Q: What are the target and the starting binder?

A: The target is a cyanobacterial-group HU family DNA-binding protein: MNRAELISEIAELTGQPKTIVSETISTFLHTITGAISKGEKVTLVGFGTFERRNRQARTGRNPRTLAPLRIPSSRVPAFRAGQELKDIVNGSMRQKAFASQTKSSSKPAVKSAKKTSKASKGRKR

The starting minibinder has 65 residues: PSFEELREEASRIEDKRIRRSALNFVRMAEAAGKKSPRAEKRFKAMAQVLIAVANGQKVEVDFNQ

The predicted pose of the binder on its target:
């Protein structure tokens, strides 16, 4: 899914023009970028945290010459996934796919038909 | 929070561009909420991110899946 596809889905869901959705998403991303550039964190509980991490300066070796090589400190953007997102991605928790199910029901659970083999037989009787 | 509370907080944002987008997220939450309570919560959370950043507050909002 690219940005244009995301904008189209949100526009359909909300009844808002694509131009408004696009502007709003751009501002959201810009705002997060600005916040983390200052060293602030943006935490979406249940999803994750956007942050800036500092990497320390260190000394290494040039792999060709073996001469000492200074690796300067750097600042990098990072995302730290929250537990709920990790559990969904790992399969320990099922994401409620309301957006996908609302838009398309192309993936029904019919291939997981184990339910009829267990309960419908009245196994104890 | 309520739509009214979010609109009031968003309307107080000084940066015009951030204010407009926070209000847009509230509008999106209202529209999407007619079909999906989860979508409502998500768009509300996005508005809250913009409000918190604009207010210089710690940004920690509930993005319930």
């Amino acid at each position: 899914m690219n940005r244009a596809e995301l904008i189209s889905e949100i526009a359909e869901l909300t009844g808002q023009p694509k131009t408004i959705v696009s502007e709003t998403i751009s501002t959201f991303l810009h705002t997060i970028t600005g916040a983390i550039s200052k060293g602030e964190k943006v935490t979406l509980v249940g999803f994750g945290t956007f942050e800036r991490r500092n990497r320390q300066a260190r000394t290494g070796r040039n792999p060709r010459t073996l001469a000492p090589l200074r690796i300067p400190s750097s600042r990098v953007p990072a995302f730290r996934a929250g537990q709920e997102l990790k559990d969904i991605v790992n399969g320990s928790m099922r994401q409620k796919a309301f957006a996908s199910q609302t838009k398309s029901s192309s993936k029904p659970a019919v291939k997981s038909a184990k339910k009829t083999s267990k309960a419908s037989k009245g196994r104890k009787r | 929070p309520s739509f009214e509370e979010l609109r009031e907080e968003a309307s107080r944002i000084e940066d015009k561009r951030i204010r407009r987008s926070a209000l847009n997220f509230v509008r999106m939450a209202e529209a999407a909420g007619k079909k999906s309570p989860r979508a409502e919560k998500r768009f509300k959370a996005m508005a809250q991110v913009l409000i918190a950043v604009a207010n210089g507050q710690k940004v920690e909002v509930d993005f319930n899946q």

Q: Where does the binder sit?

A: Its second and third helices lie against the target's helices, around target T14, T24 and F28, and a binder strand pairs with the backbone of target T43 and V45. All structures and outcomes here are computed predictions, not measurements.

Q: Each step mutates the best design so far, the parent sequence. What does N64F do?

A: The modelled interface improves, and N64F is kept. The asparagine in the binder's tail only grazes target V45 and E84, whereas phenylalanine rests against G46, F47, E84 and I88, probably covering more nonpolar surface.

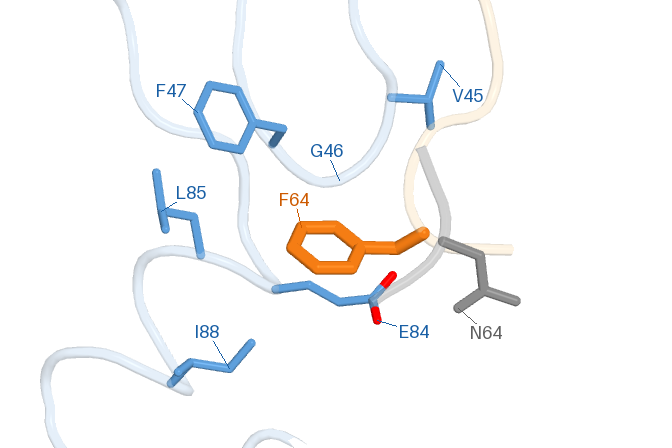
N64F is shown with the old side chain gray, the new one orange, and target residues including G46, F47, E84 and I88 blue. The close-ups each come from a single predicted structure, whose polar contacts are dashed; the discussion ignores those that don't recur across predictions.

Q: What about A31P with Q65H?

A: The modelled interface deteriorates sharply, so the parent sequence stands. Binder A31 lies against target T14, and Q65 just reaches target E84. The variant has no reliable placement; proline may disrupt the second helix, though the mutations are not separated.

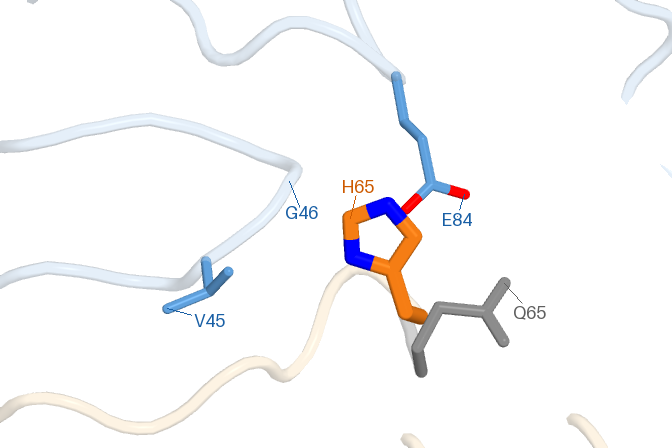
Q65H is overlaid on the parent's pose near target V45, G46 and E84.

Q: And R38Y with V59A?

A: This pair improves the modelled interface and carries forward. Binder R38, in the third helix, touches target K96 and F98, while tyrosine makes no consistent contact at this step. Removing a positive charge beside that lysine may help. In the strand, alanine preserves valine's contact with target V42 and backbone hydrogen bond to T43. Neither mutation can take sole credit.

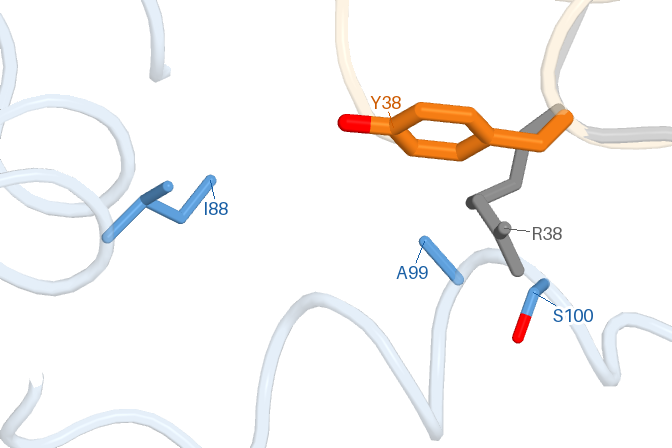
R38Y appears near target I88, A99 and S100, with the old binder overlaid on the new pose.

Q: How do F25W and R27M fare?

A: The modelled interface deteriorates greatly, and both are dropped. In the second helix, binder F25 meets target T24 and F28, and R27 meets target Q16. The variant cannot be placed confidently. Tryptophan may be too bulky here.

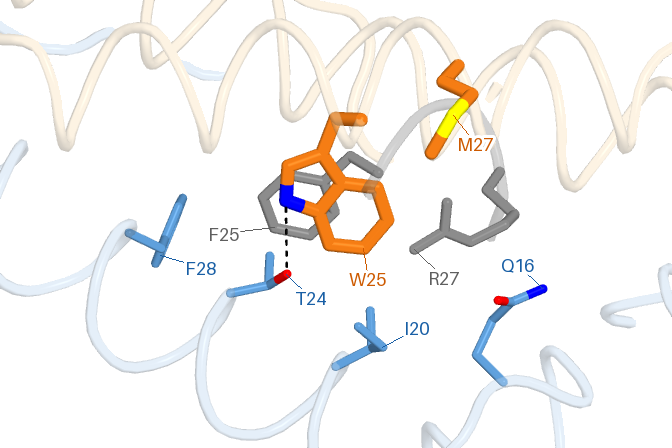
F25W and R27M are shown with target Q16, I20, T24 and F28.

Q: What happens with M28T and F43W?

A: They are rejected after a large deterioration of the modelled interface. Binder M28 spans target T14, V21 and T24, and F43 covers target I10 and T14. No dependable pose emerges, but threonine plausibly lacks reach, while tryptophan may crowd its neighbours.

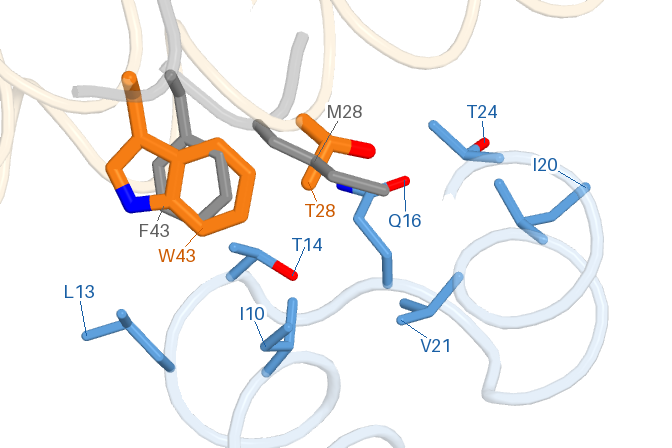
M28T and F43W are overlaid on the parent's pose beside target I10, T14, V21 and T24.

Q: And F43M with F63L?

A: Again the modelled interface deteriorates severely, leaving the parent sequence in place. Binder F43 contacts target I10 and T14, and F63, just past the strand, contacts target L44 and F47. The variant's position is uncertain. Both replacements are hydrophobic, which suggests that ring shape or size matters at one site at least.

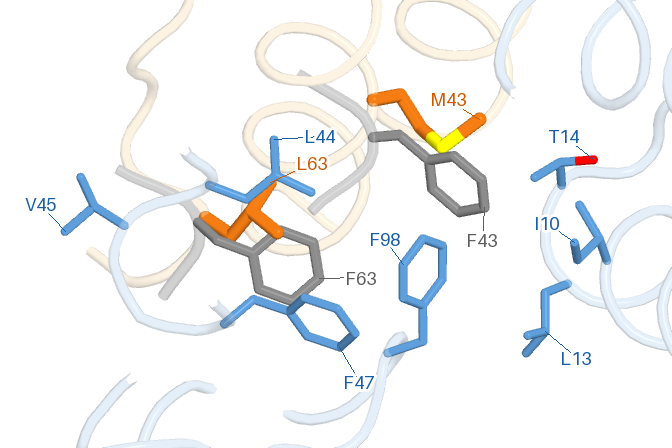
F43M and F63L are shown with target I10, T14, L44 and F47.

Q: What comes of A31E with P37R?

A: The modelled interface deteriorates, and neither is kept. Binder A31 sits against target T14, whereas glutamate only skims T14 and Q16, perhaps being too long and polar to settle there. Binder position 37 has no steady target contact in either form.

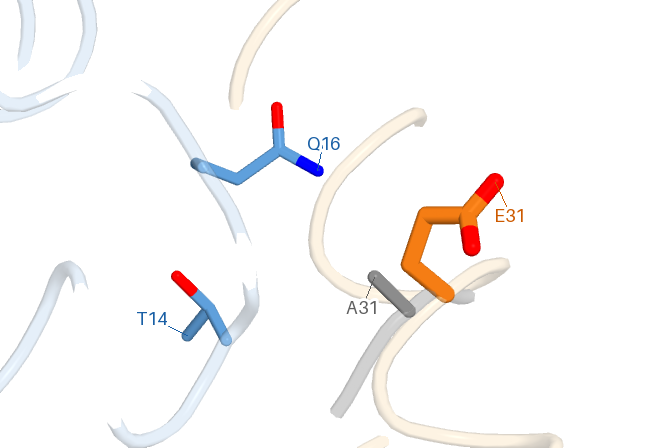
A31E is shown beside target T14 and Q16.

Q: And R17F with A31V?

A: A steep deterioration of the modelled interface rules them out. Binder R17 leans on target T27, which phenylalanine hardly reaches. Valine retains alanine's contact with target T14, and binder M28 gains target Q16. These contacts explain little, though branched valine generally suits helices less well than alanine.

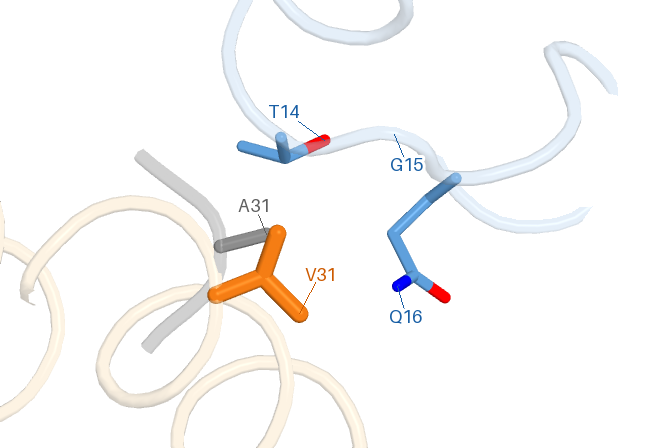
A31V is shown with target T14, G15 and Q16.

Q: What do F25A and A32R do?

A: The modelled interface deteriorates heavily, so both are discarded. The variant has no convincing pose. F25A removes the ring lying on target T24 and F28, and A32R puts a long, charged side chain where alanine brushes target L13 and T14. Either could be responsible.

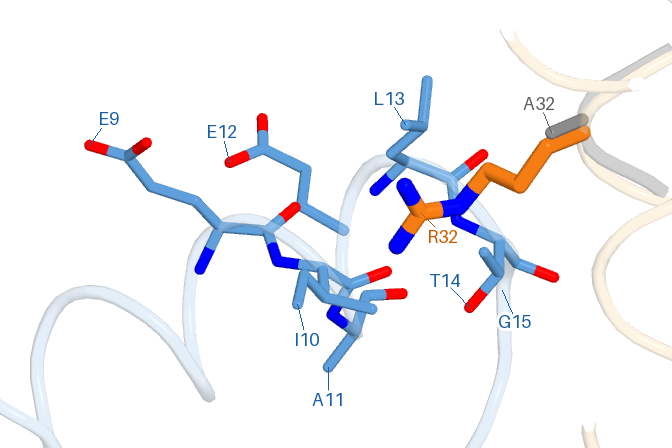
A32R is overlaid on the parent's pose near target E12, L13 and T14.

Q: How about M28F with F63Y?

A: The modelled interface is essentially unchanged, and the parent sequence stays. Phenylalanine keeps methionine's contacts and adds target Q16 and I20, but binder N24 loses I20. Tyrosine preserves the packing against target L44 and F47 and the backbone bond to V45. Extra contacts need not mean a better design.

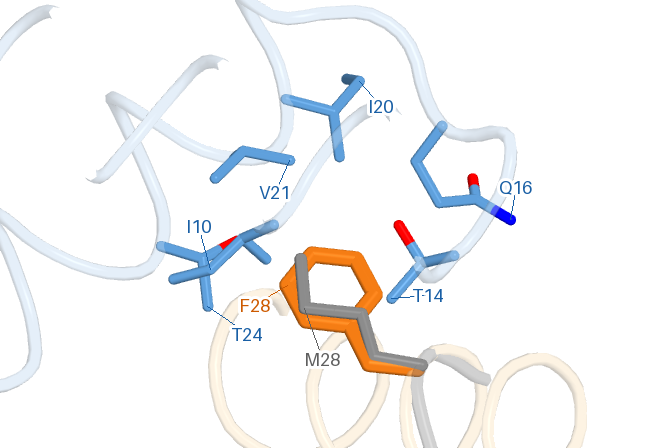
M28F is shown among target T14, Q16, I20, V21 and T24.

Q: And S21A with M46F?

A: Together they improve the modelled interface and join the parent sequence. Alanine gives up serine's hydrogen bond to target T27 but still nestles against T24 and T27. Phenylalanine, like methionine, meets target F28. Alanine may steady the second helix, and ring-on-ring packing may help, but their shares are unknown.

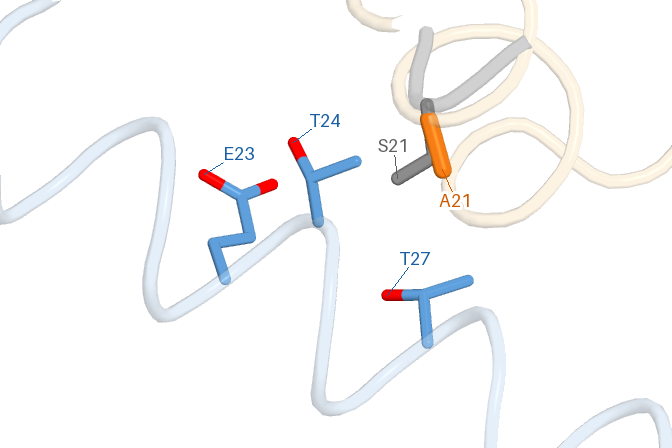
S21A is shown beside target E23, T24 and T27.

Q: What follows from F43I and F63A?

A: The modelled interface deteriorates greatly, and neither is retained. Binder F43 covers target I10, L13 and T14, while isoleucine merely grazes T14. Alanine keeps target L44 and the backbone bond to V45 but loses F47, and binder F64 loses target I88. The smaller side chains seem to leave both patches underfilled.

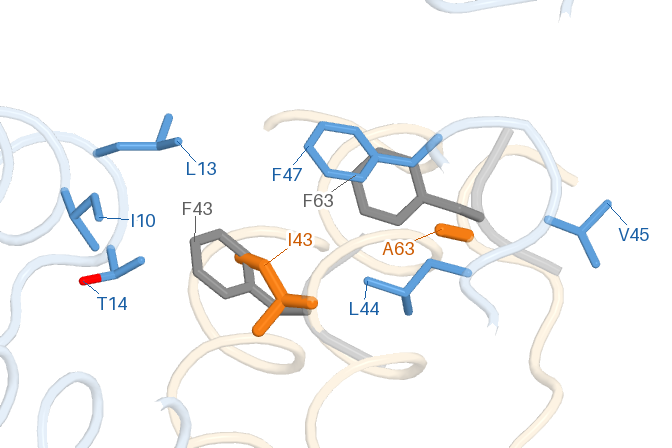
F43I and F63A are shown with target I10, L13, T14, L44 and F47.

Q: And V49A with V61I?

A: This step is dropped, as the modelled interface deteriorates sharply. Binder V49, in the third helix, fits against target F28, V42 and L44; alanine scarcely reaches F28 and L44. Isoleucine keeps the strand's backbone bonds to target T43 and V45. A hydrophobic gap is a plausible cause, though isoleucine's bulk may contribute.

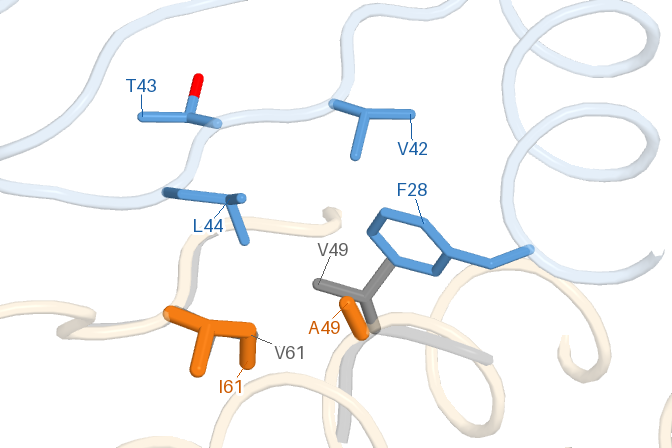
V49A and V61I are shown with target F28, V42, T43 and L44.

Q: What does F46S do?

A: On its own it makes the modelled interface deteriorate severely, so binder F46 stays. Serine makes only glancing contact with target F28, where the ring sits snugly, and binder R20 loses its packing against target E23. A small polar group probably cannot cover that aromatic surface.

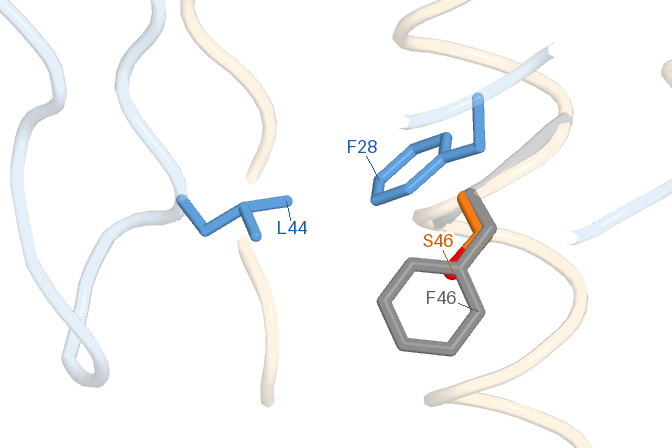
F46S is shown beside target F28 and L44.

Q: How do K35D and A59D fare?

A: The modelled interface deteriorates steeply, and both are set aside. Binder K35 only brushes target E12, L13 and A99, while A59 touches target V42 and bonds to the T43 backbone. Neither aspartate holds a steady contact. Aspartate is poorly suited to strands and hydrophobic neighbours, so the pairing may fray.

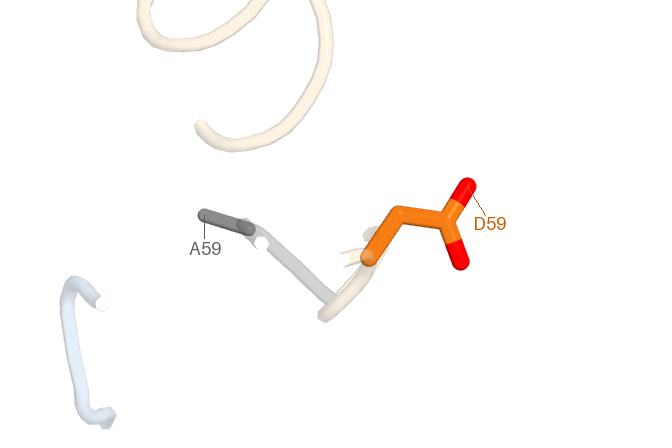
A59D is shown with the old binder overlaid on the new pose and no target residue close enough to draw.

Q: And F46E?

A: The deterioration in the modelled interface is large, and the parent sequence is retained. Glutamate still lies against target F28, as phenylalanine does, so contact alone does not explain it. Burying a charge against a nonpolar ring is the likely cost.

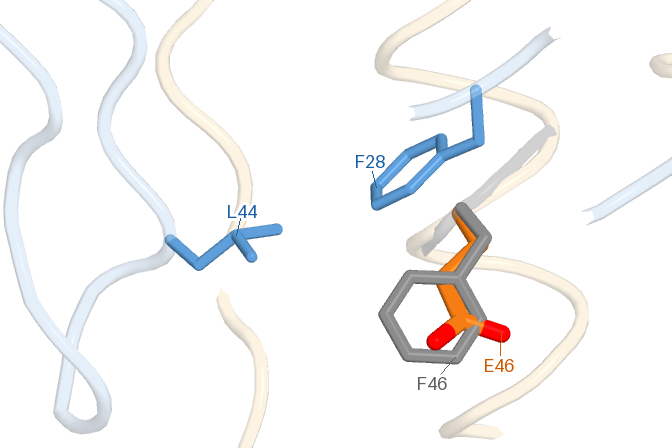
F46E is shown beside target F28 and L44.

Q: Which design is best overall?

A: The one carrying S21A, R38Y, M46F, A59 from V59A, and N64F. Its modelled interface is confidently predicted and greatly improved over the start: PSFEELREEASRIEDKRIRRAALNFVRMAEAAGKKSPYAEKRFKAFAQVLIAVANGQKAEVDFFQ

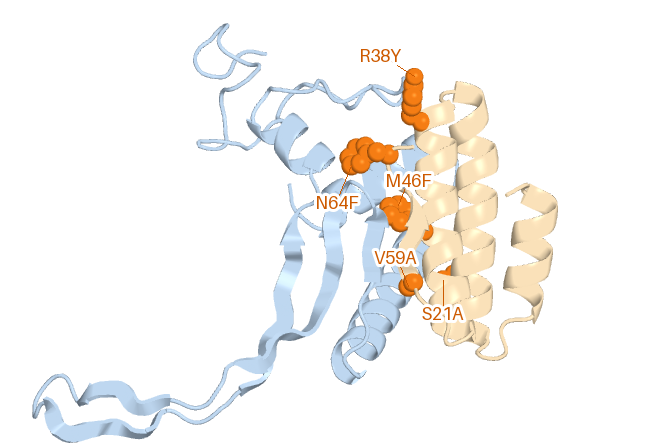
The final complex shows the target in pale blue and the binder in pale orange, with mutated side chains as orange spheres.

Q: What does this target want from a binder?

A: The predictions favor well-fitted hydrophobic side chains beside a paired strand. Binder F25, F46 and V49 surround target F28, binder F43 covers target I10, L13 and T14, and binder F63 and F64 meet target F47. Single mutations support phenylalanine at 46 and 64; evidence elsewhere comes from pairs.

They also favor alanine at binder positions 21 and 31, an uncharged residue at 38, and backbone bonds from 59, 61 and 63 to target T43 and V45. M28F and F63Y are tolerated together. They disfavor small polar or charged residues at binder position 46, aspartate at 59, smaller side chains at 25, 43, 49 and 63, and tryptophan at 25 or 43.